# Nanobody mutations against a VOC domain-containing protein

The target is a VOC domain-containing protein: MIKFAYTILYVQNVTKTVDFYEKAFGFTRKFIAPGNDYAELLVGETTLSFAAVALAKTNLKNGFIESNLEDKPFGIEIGFTTDNVIETIATAEKAGALIVENPKTKPWGQTVAYLRDPDGFLIEICTPMN

The starting binder is a nanobody, numbered sequentially along its chain: QVQLQESGGGLVQPGGSLRLSCSASGSSLPLNLMGWYRQALGKQRELVANILIGGITKYIDSVKGRFTISRDNAKNMVYLQMNSLKPEDTAVYFCNAYLVEGESHFGAHEYWGQGTQVTVSS

Co-folded model of the target and the binder:
Amino acid sequence: MIKFAYTILYVQNVTKTVDFYEKAFGFTRKFIAPGNDYAELLVGETTLSFAAVALAKTNLKNGFIESNLEDKPFGIEIGFTTDNVIETIATAEKAGALIVENPKTKPWGQTVAYLRDPDGFLIEICTPMN
Amino acid sequence: QVQLQESGGGLVQPGGSLRLSCSASGSSLPLNLMGWYRQALGKQRELVANILIGGITKYIDSVKGRFTISRDNAKNMVYLQMNSLKPEDTAVYFCNAYLVEGESHFGAHEYWGQGTQVTVSS
């Protein structure tokens, strides 16, 4: 039986990234590993994780492209729902996020915005579907 | 696939009334937004009124107080009651709807009917 267990973002500084997600979205850290090269946050029923780029490279012979704000985001997004998109993006921006698409209300009433975290990963913030 | 069918158009004198109906087939789920647009000859299509699944309505200013939108979620029907009709209301009226499948706006699909003519003429 296959389960969707976690998503891992490869980042330069795990501690700084965890601090951002806690300040921006109020997520609770599960732990930061000794050596500060891996961390997990509790995000609803799913684990959102961060690994240092240096640690991730030890596992991948052919490497990977590192995320950063100087380049376009990867063709991946992480979606979070909230009842208050405007407040959430304001808080995330103060914590260090970049707003890339301001909130827009769709014809069916859903409000959607897009951010990049300080590591350059794309985040969608939207209201839940009814 | 969702299909929208309008009815209730016709010719009416100024000050008269018409009731437009639109039925949606091809979805077991209520449509997230249903509404009416109109297009007068030589003009761009414009919103008239729409109504969310929860009953919240929106109207353009020129029809407020004269037109009333309502819906029946169980039957996937939307209605436009048009009272105190004016020659300026003459247009083809199109039913419009959105169905959003799943939790993301990426699951949104827009649908249009073929339109029904409303003519207000003395």

All structures and binding outcomes here are predicted, not measured.

## Round 1: histidine 105 to isoleucine, phenylalanine 106 to arginine

In the binder's CDR3 loop, His105 rests against target Lys106, Trp108 and Val112 and hydrogen-bonds to Tyr114. Binder Phe106 grazes target Glu77, Tyr114 and Glu124. After these mutations, the binder likely binds far more loosely. No reliable pose emerges, perhaps because isoleucine cannot make that hydrogen bond.

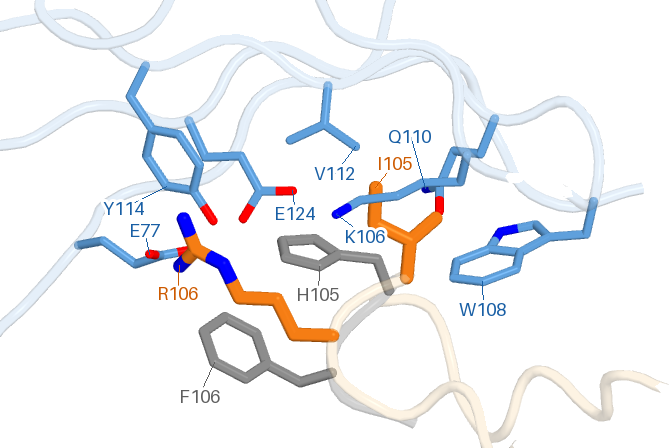
Histidine 105 to isoleucine and phenylalanine 106 to arginine on the earlier pose, near target Lys106 and Tyr114, with old side chains gray, new ones orange and target residues blue. Here and below, any dashes link polar atoms that lie close in one sampled model; the discussion ignores those that don't recur across predictions.

## Round 2: histidine 105 to valine, alanine 108 to leucine

Like His105, the binder's Ala108 in CDR3 touches target Trp108. This pair is predicted to be very detrimental to binding. The binder cannot be placed with confidence. Valine also lacks a polar group, and leucine may crowd the tryptophan.

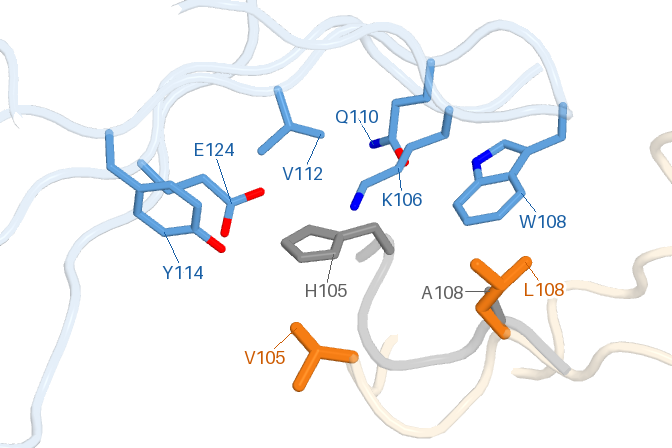
Histidine 105 to valine and alanine 108 to leucine on the earlier pose, near target Trp108 and Tyr114.

## Round 3: leucine 33 to threonine, glycine 102 to leucine

Binder Leu33 in CDR1 lies against target Pro107 and Trp108, while Gly102 in CDR3 brushes target Met129. Versus the working design, still the starting sequence, this variant is probably much the weaker binder. Its position is uncertain. Glycine permits unusual backbone angles, so replacing it may strain the loop.

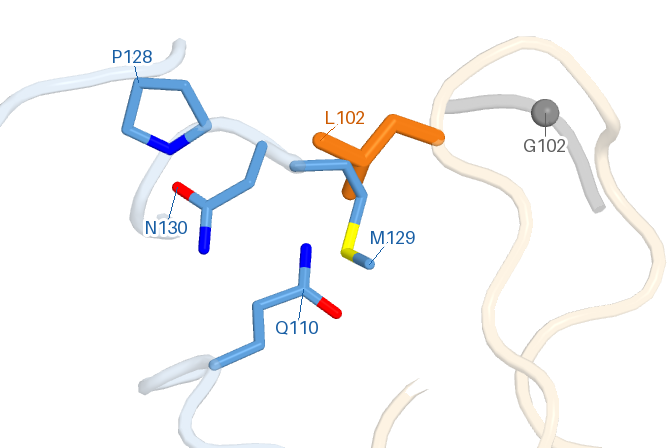
Glycine 102 to leucine on the earlier pose, near target Met129.

## Round 4: leucine 33 to alanine, phenylalanine 106 to methionine

Binder Leu33 contacts target Pro107 and Trp108, whereas Phe106 only skims the surface. Grafting these mutations onto the working design improves its predicted grip, and both are carried forward. Ala33 still meets target Trp108, Met106 makes no lasting contact, and binder Asn50 gains a hydrogen bond to the backbone of target Pro107. The smaller alanine may make room for that bond.

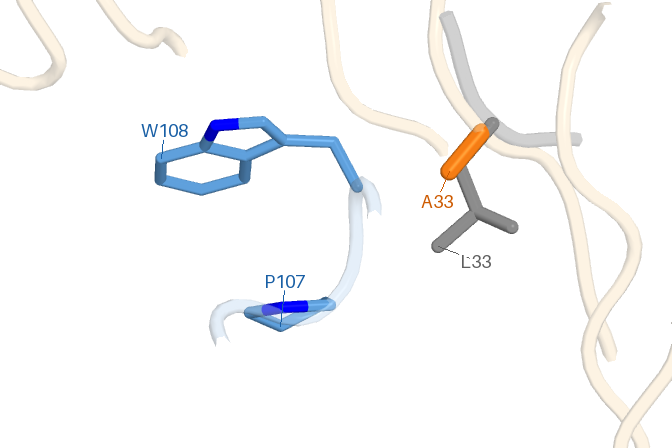
Leucine 33 to alanine, beside target Pro107 and Trp108.

## Round 5: leucine 52 to glutamine, tyrosine 98 to aspartate

Binder Leu52 in CDR2 and Tyr98 in CDR3 both press on target Trp108, and Tyr98 also meets Pro107. In silico, the pair looks like a major downgrade. No convincing complex forms. Polar replacements probably suit this nonpolar patch poorly, since burying them costs their bonds to water.

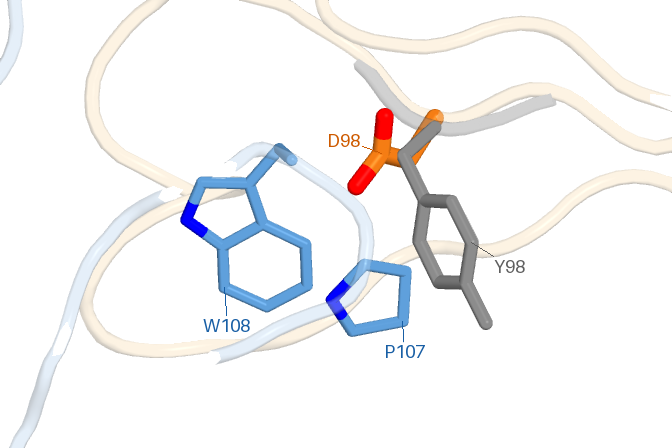
Tyrosine 98 to aspartate on the earlier pose, beside target Pro107 and Trp108.

## Round 6: tyrosine 98 to isoleucine, valine 100 to tyrosine

Binder Tyr98 covers target Pro107 and Trp108, and Val100 in CDR3 touches target Trp108 and Met129. Computationally, these mutations should lower affinity sharply. The pose is unresolved. Both new residues can pack against nonpolar surfaces, so shape may be the problem.

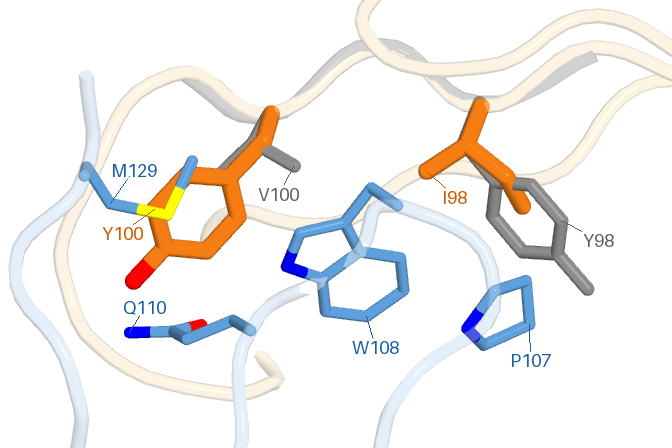
Tyrosine 98 to isoleucine and valine 100 to tyrosine on the earlier pose, near target Trp108 and Met129.

## Round 7: tyrosine 98 to phenylalanine, glycine 102 to isoleucine

Binder Tyr98 leans on target Pro107 and Trp108, and Gly102 sits at the edge of target Met129. After these mutations, the binder likely binds much more loosely. It finds no dependable pose. Phenylalanine removes only a hydroxyl, so suspicion falls on losing the glycine, as in round 3, though neither mutation is tested alone.

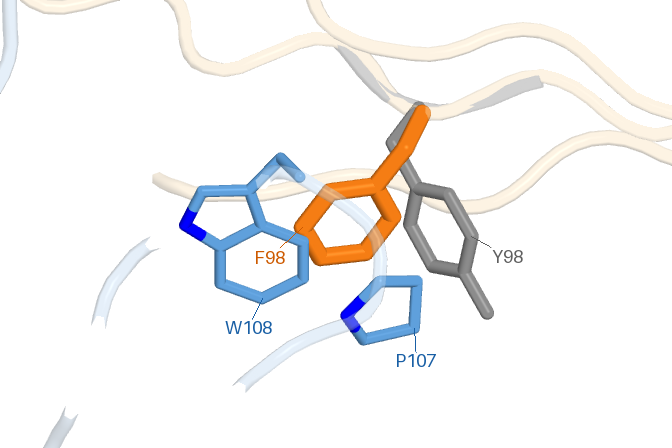
Tyrosine 98 to phenylalanine on the earlier pose, beside target Pro107 and Trp108.

## Round 8: leucine 52 to phenylalanine, tyrosine 98 to tryptophan

These mutations enlarge two binder residues that flank target Trp108. They are predicted to be detrimental to binding. Phe52 adds contact with target Gly109, Trp98 keeps tyrosine's partners, and binder His105 leans on target Trp108. However, binder Asn50 loses its hydrogen bond, perhaps displaced by the extra bulk.

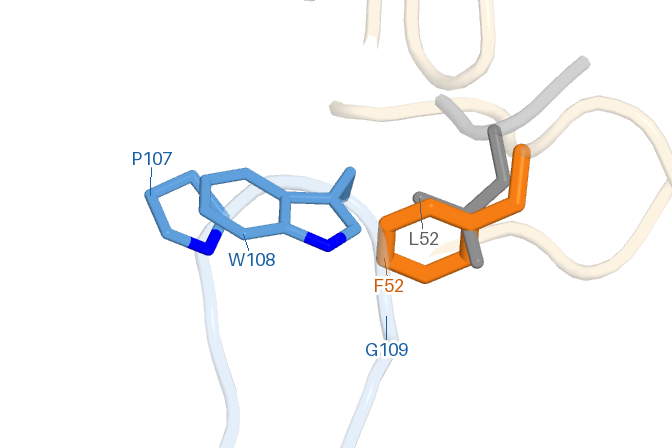
Leucine 52 to phenylalanine, beside target Pro107, Trp108 and Gly109.

## Round 9: alanine 33 to glycine, alanine 108 to serine

Both binder alanines touch target Trp108. Versus the working design, this variant is probably the weaker binder by far. No trustworthy pose appears. Removing one methyl group and making the other polar may leave the tryptophan poorly enclosed.

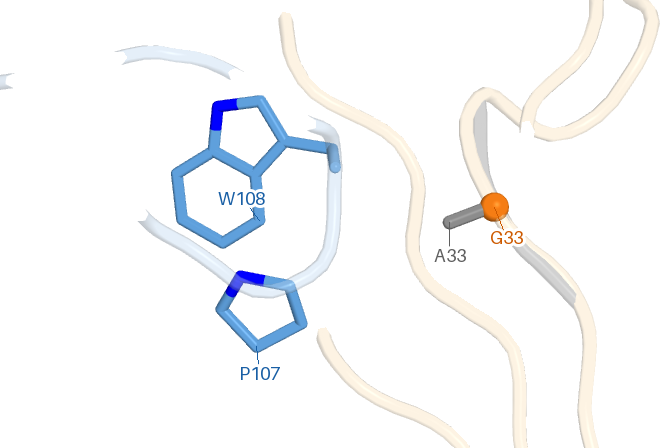
Alanine 33 to glycine on the earlier pose, beside target Pro107 and Trp108.

## Round 10: glutamate 103 to aspartate, methionine 106 to leucine

In CDR3, binder Glu103 grazes target Met129, and Met106 has no stable partner. Introducing these mutations tightens the modelled grip, and both join the working design. Asp103 brushes target Gln110 and Met129, Leu106 stays free, and binder His105 settles against target Trp108. These small shifts do not clearly explain the gain.

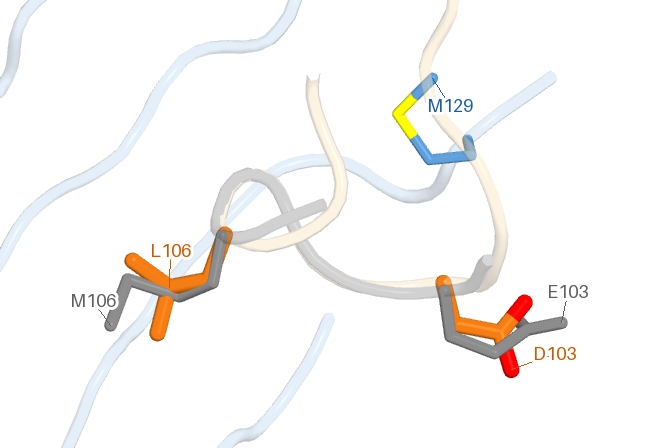
Glutamate 103 to aspartate and methionine 106 to leucine, with target Met129.

## Round 11: histidine 105 to proline, leucine 106 to alanine

Binder His105 contacts target Lys106, Trp108, Val112 and Tyr114, hydrogen-bonding to the last, while Leu106 has no regular contact. In silico, this looks like a downgrade. Pro105 instead meets target Gln110, Val112, Glu124 and Cys126, and Ala106 skims target Glu77 and Glu124. Binder Asp103 and Ser104 gain hydrogen bonds to target Gln110 and Glu124, respectively, but these apparently cannot replace histidine's interactions.

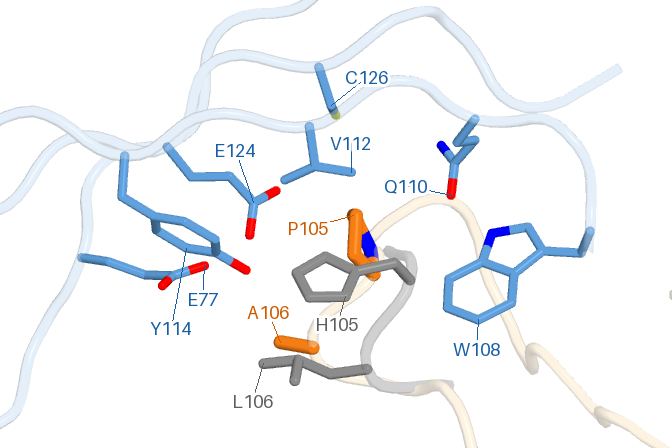
Histidine 105 to proline and leucine 106 to alanine, near target Val112, Tyr114 and Glu124.

## Round 12: asparagine 32 to threonine, valine 100 to isoleucine

Binder Asn32 in CDR1 lightly touches target Trp108 and Met129, and Val100 sits firmly against both. Computationally, the pair should lower affinity. The new residues keep the same partners, so the contacts do not explain the decline.

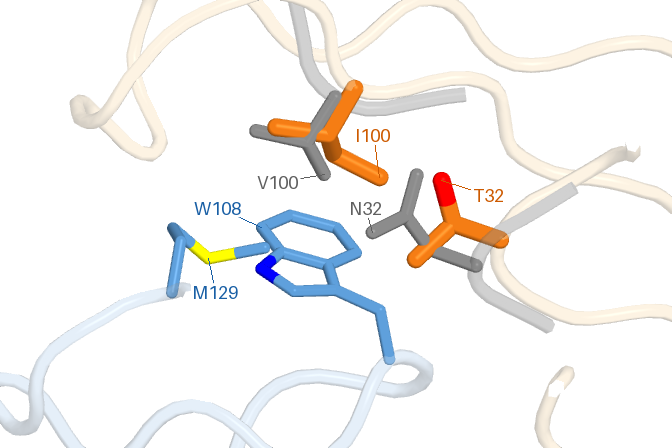
Asparagine 32 to threonine and valine 100 to isoleucine, beside target Trp108 and Met129.

## Round 13: asparagine 50 to proline, valine 100 to alanine

Binder Asn50 in CDR2 hydrogen-bonds to the backbone of target Pro107, and Val100 spans target Trp108 and Met129. After these mutations, the binder likely binds far more weakly. No credible pose remains. Proline cannot donate that bond, and alanine may leave a gap.

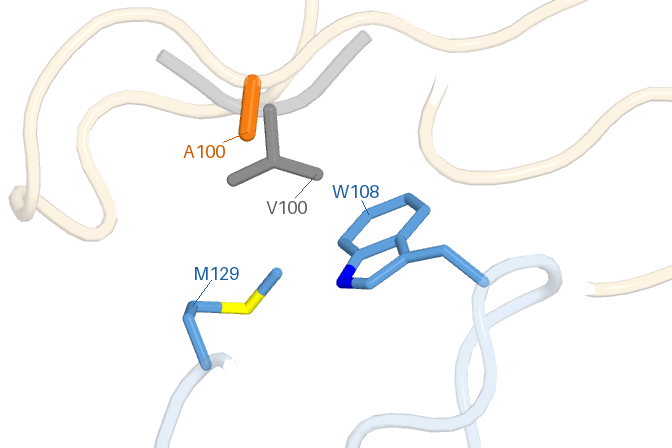
Valine 100 to alanine on the earlier pose, beside target Trp108 and Met129.

## Round 14: asparagine 32 to aspartate, histidine 105 to glutamate

Binder Asn32 brushes target Trp108 and Met129, while His105 lies beside target Lys106 and hydrogen-bonds to Tyr114. The pair is predicted to benefit binding and enters the working design.

Glu105 forms a salt bridge with target Lys106, keeping the Tyr114 bond and contacts with Trp108 and Val112. Asp32 rests on target Met129. Binder Asp103 now touches target Thr81, bonds through its backbone to Gln110, and bonds to the backbone of Met129. These gains plausibly outweigh repulsion between Glu105 and nearby target Glu124.

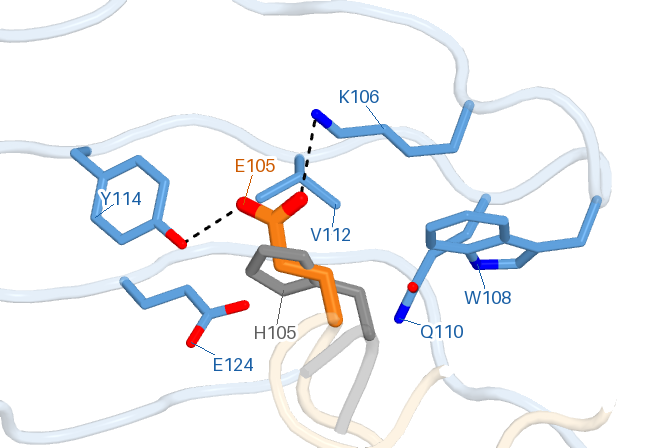
Histidine 105 to glutamate, near target Lys106, Tyr114 and Glu124.

## Round 15: aspartate 103 to leucine, serine 104 to arginine

Binder Asp103 engages target Thr81, Gln110 and Met129, and its CDR3 neighbour Ser104 hydrogen-bonds to target Glu124. Versus the working design, this variant is probably much weaker. Its placement is unreliable. Leucine's side chain cannot hydrogen-bond, and arginine may be too large despite its complementary charge.

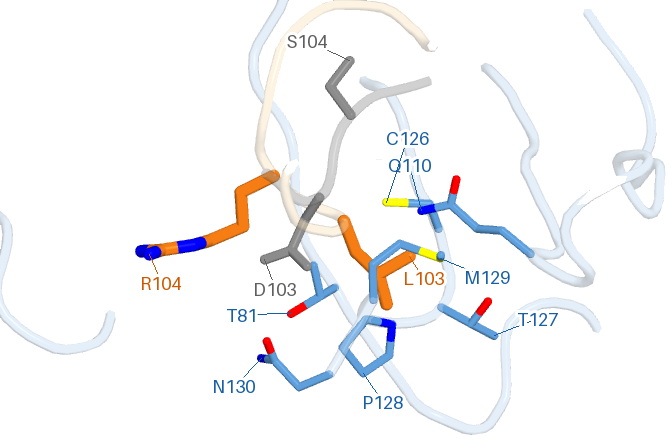
Aspartate 103 to leucine and serine 104 to arginine on the earlier pose, near target Thr81, Gln110 and Met129.

## Round 16: alanine 33 to threonine, aspartate 103 to threonine

Binder Ala33 touches target Trp108, and Asp103 links target Thr81, Gln110 and Met129. Adding these mutations greatly loosens the predicted grip. Thr33 keeps the Trp108 contact and bonds to the backbone of target Pro107, while Thr103 retains only the Gln110 bond. Binder Asn50 and Ser104 lose their hydrogen bonds, and Asp32 leaves target Met129. One new bond seemingly cannot offset these losses.

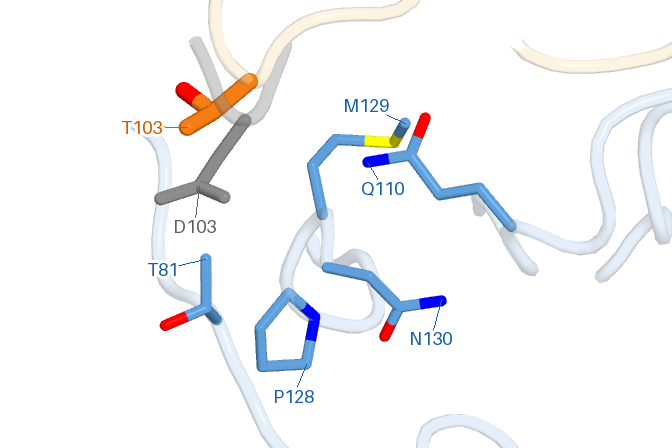
Aspartate 103 to threonine, near target Thr81, Gln110 and Met129.

## Round 17: leucine 29 to serine, glycine 54 to aspartate

Neither binder Leu29 in CDR1 nor Gly54 in CDR2 consistently touches the target. In silico, this looks like a wash, and the working design stands. The replacements also stay clear, which probably explains the tolerance.

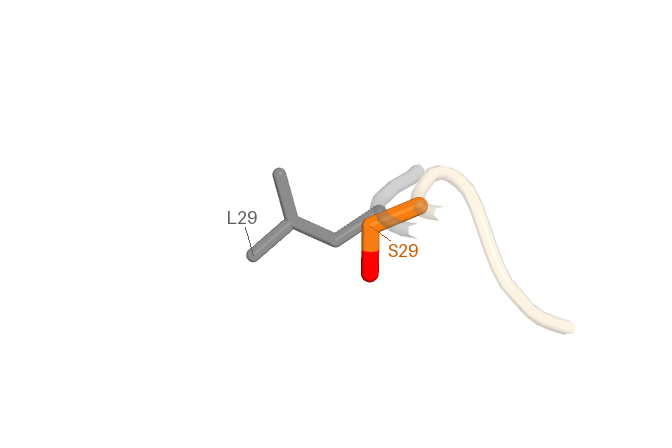
Leucine 29 to serine, with no target residue close enough to draw.

## Round 18: leucine 29 to serine, isoleucine 56 to threonine

Like Leu29, binder Ile56 in CDR2 has no lasting target contact. Computationally, the pair should leave affinity about the same, and it is not kept. Neither new residue engages the target, so their added polarity probably matters little.

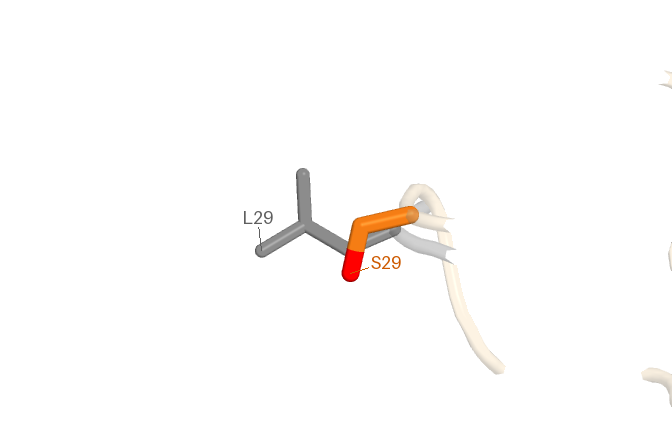
Leucine 29 to serine, again with no target residue within drawing range.

## The final design

The best design comes from round 14 and carries Asp32, Ala33, Asp103, Glu105 and Leu106. It is predicted to bind far better than the start, with a confidently modelled interface.

Its sequence is: QVQLQESGGGLVQPGGSLRLSCSASGSSLPLDAMGWYRQALGKQRELVANILIGGITKYIDSVKGRFTISRDNAKNMVYLQMNSLKPEDTAVYFCNAYLVEGDSELGAHEYWGQGTQVTVSS

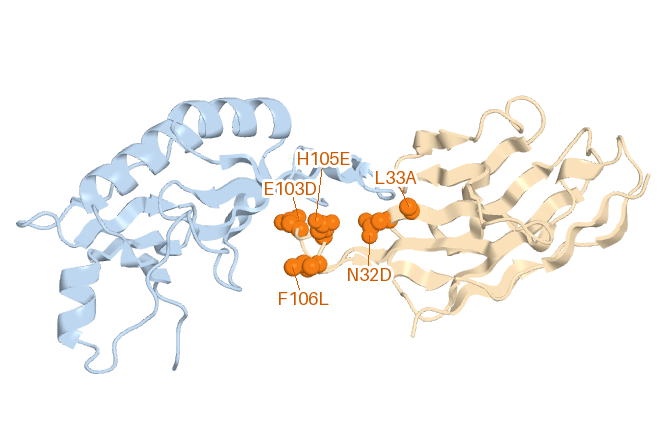
The final complex, with the target pale blue, the binder pale orange and the mutated side chains as orange spheres.

## What this target wants

Mutations came in pairs, so individual preferences are inferences. The predictions favor a snug, largely nonpolar surround for the target's loop residues Pro107 and Trp108: binder alanines at 33 and 108, leucine at 52, tyrosine at 98 and valine at 100. Binder Asn50 adds a hydrogen bond to that loop's backbone.

Beside this core, they favor polar partners. Binder Glu105 pairs with Lys106 and Tyr114 on the target's strands, Ser104 bonds to target Glu124, and Asp103 and Asp32 both engage target Met129.

They disfavor resizing the residues around target Trp108 or making them polar, replacing binder Gly102 with a bulky residue, and placing a nonpolar side chain at binder position 103 or 105. Binder positions 29, 54 and 56 appear to tolerate change without improving predicted binding.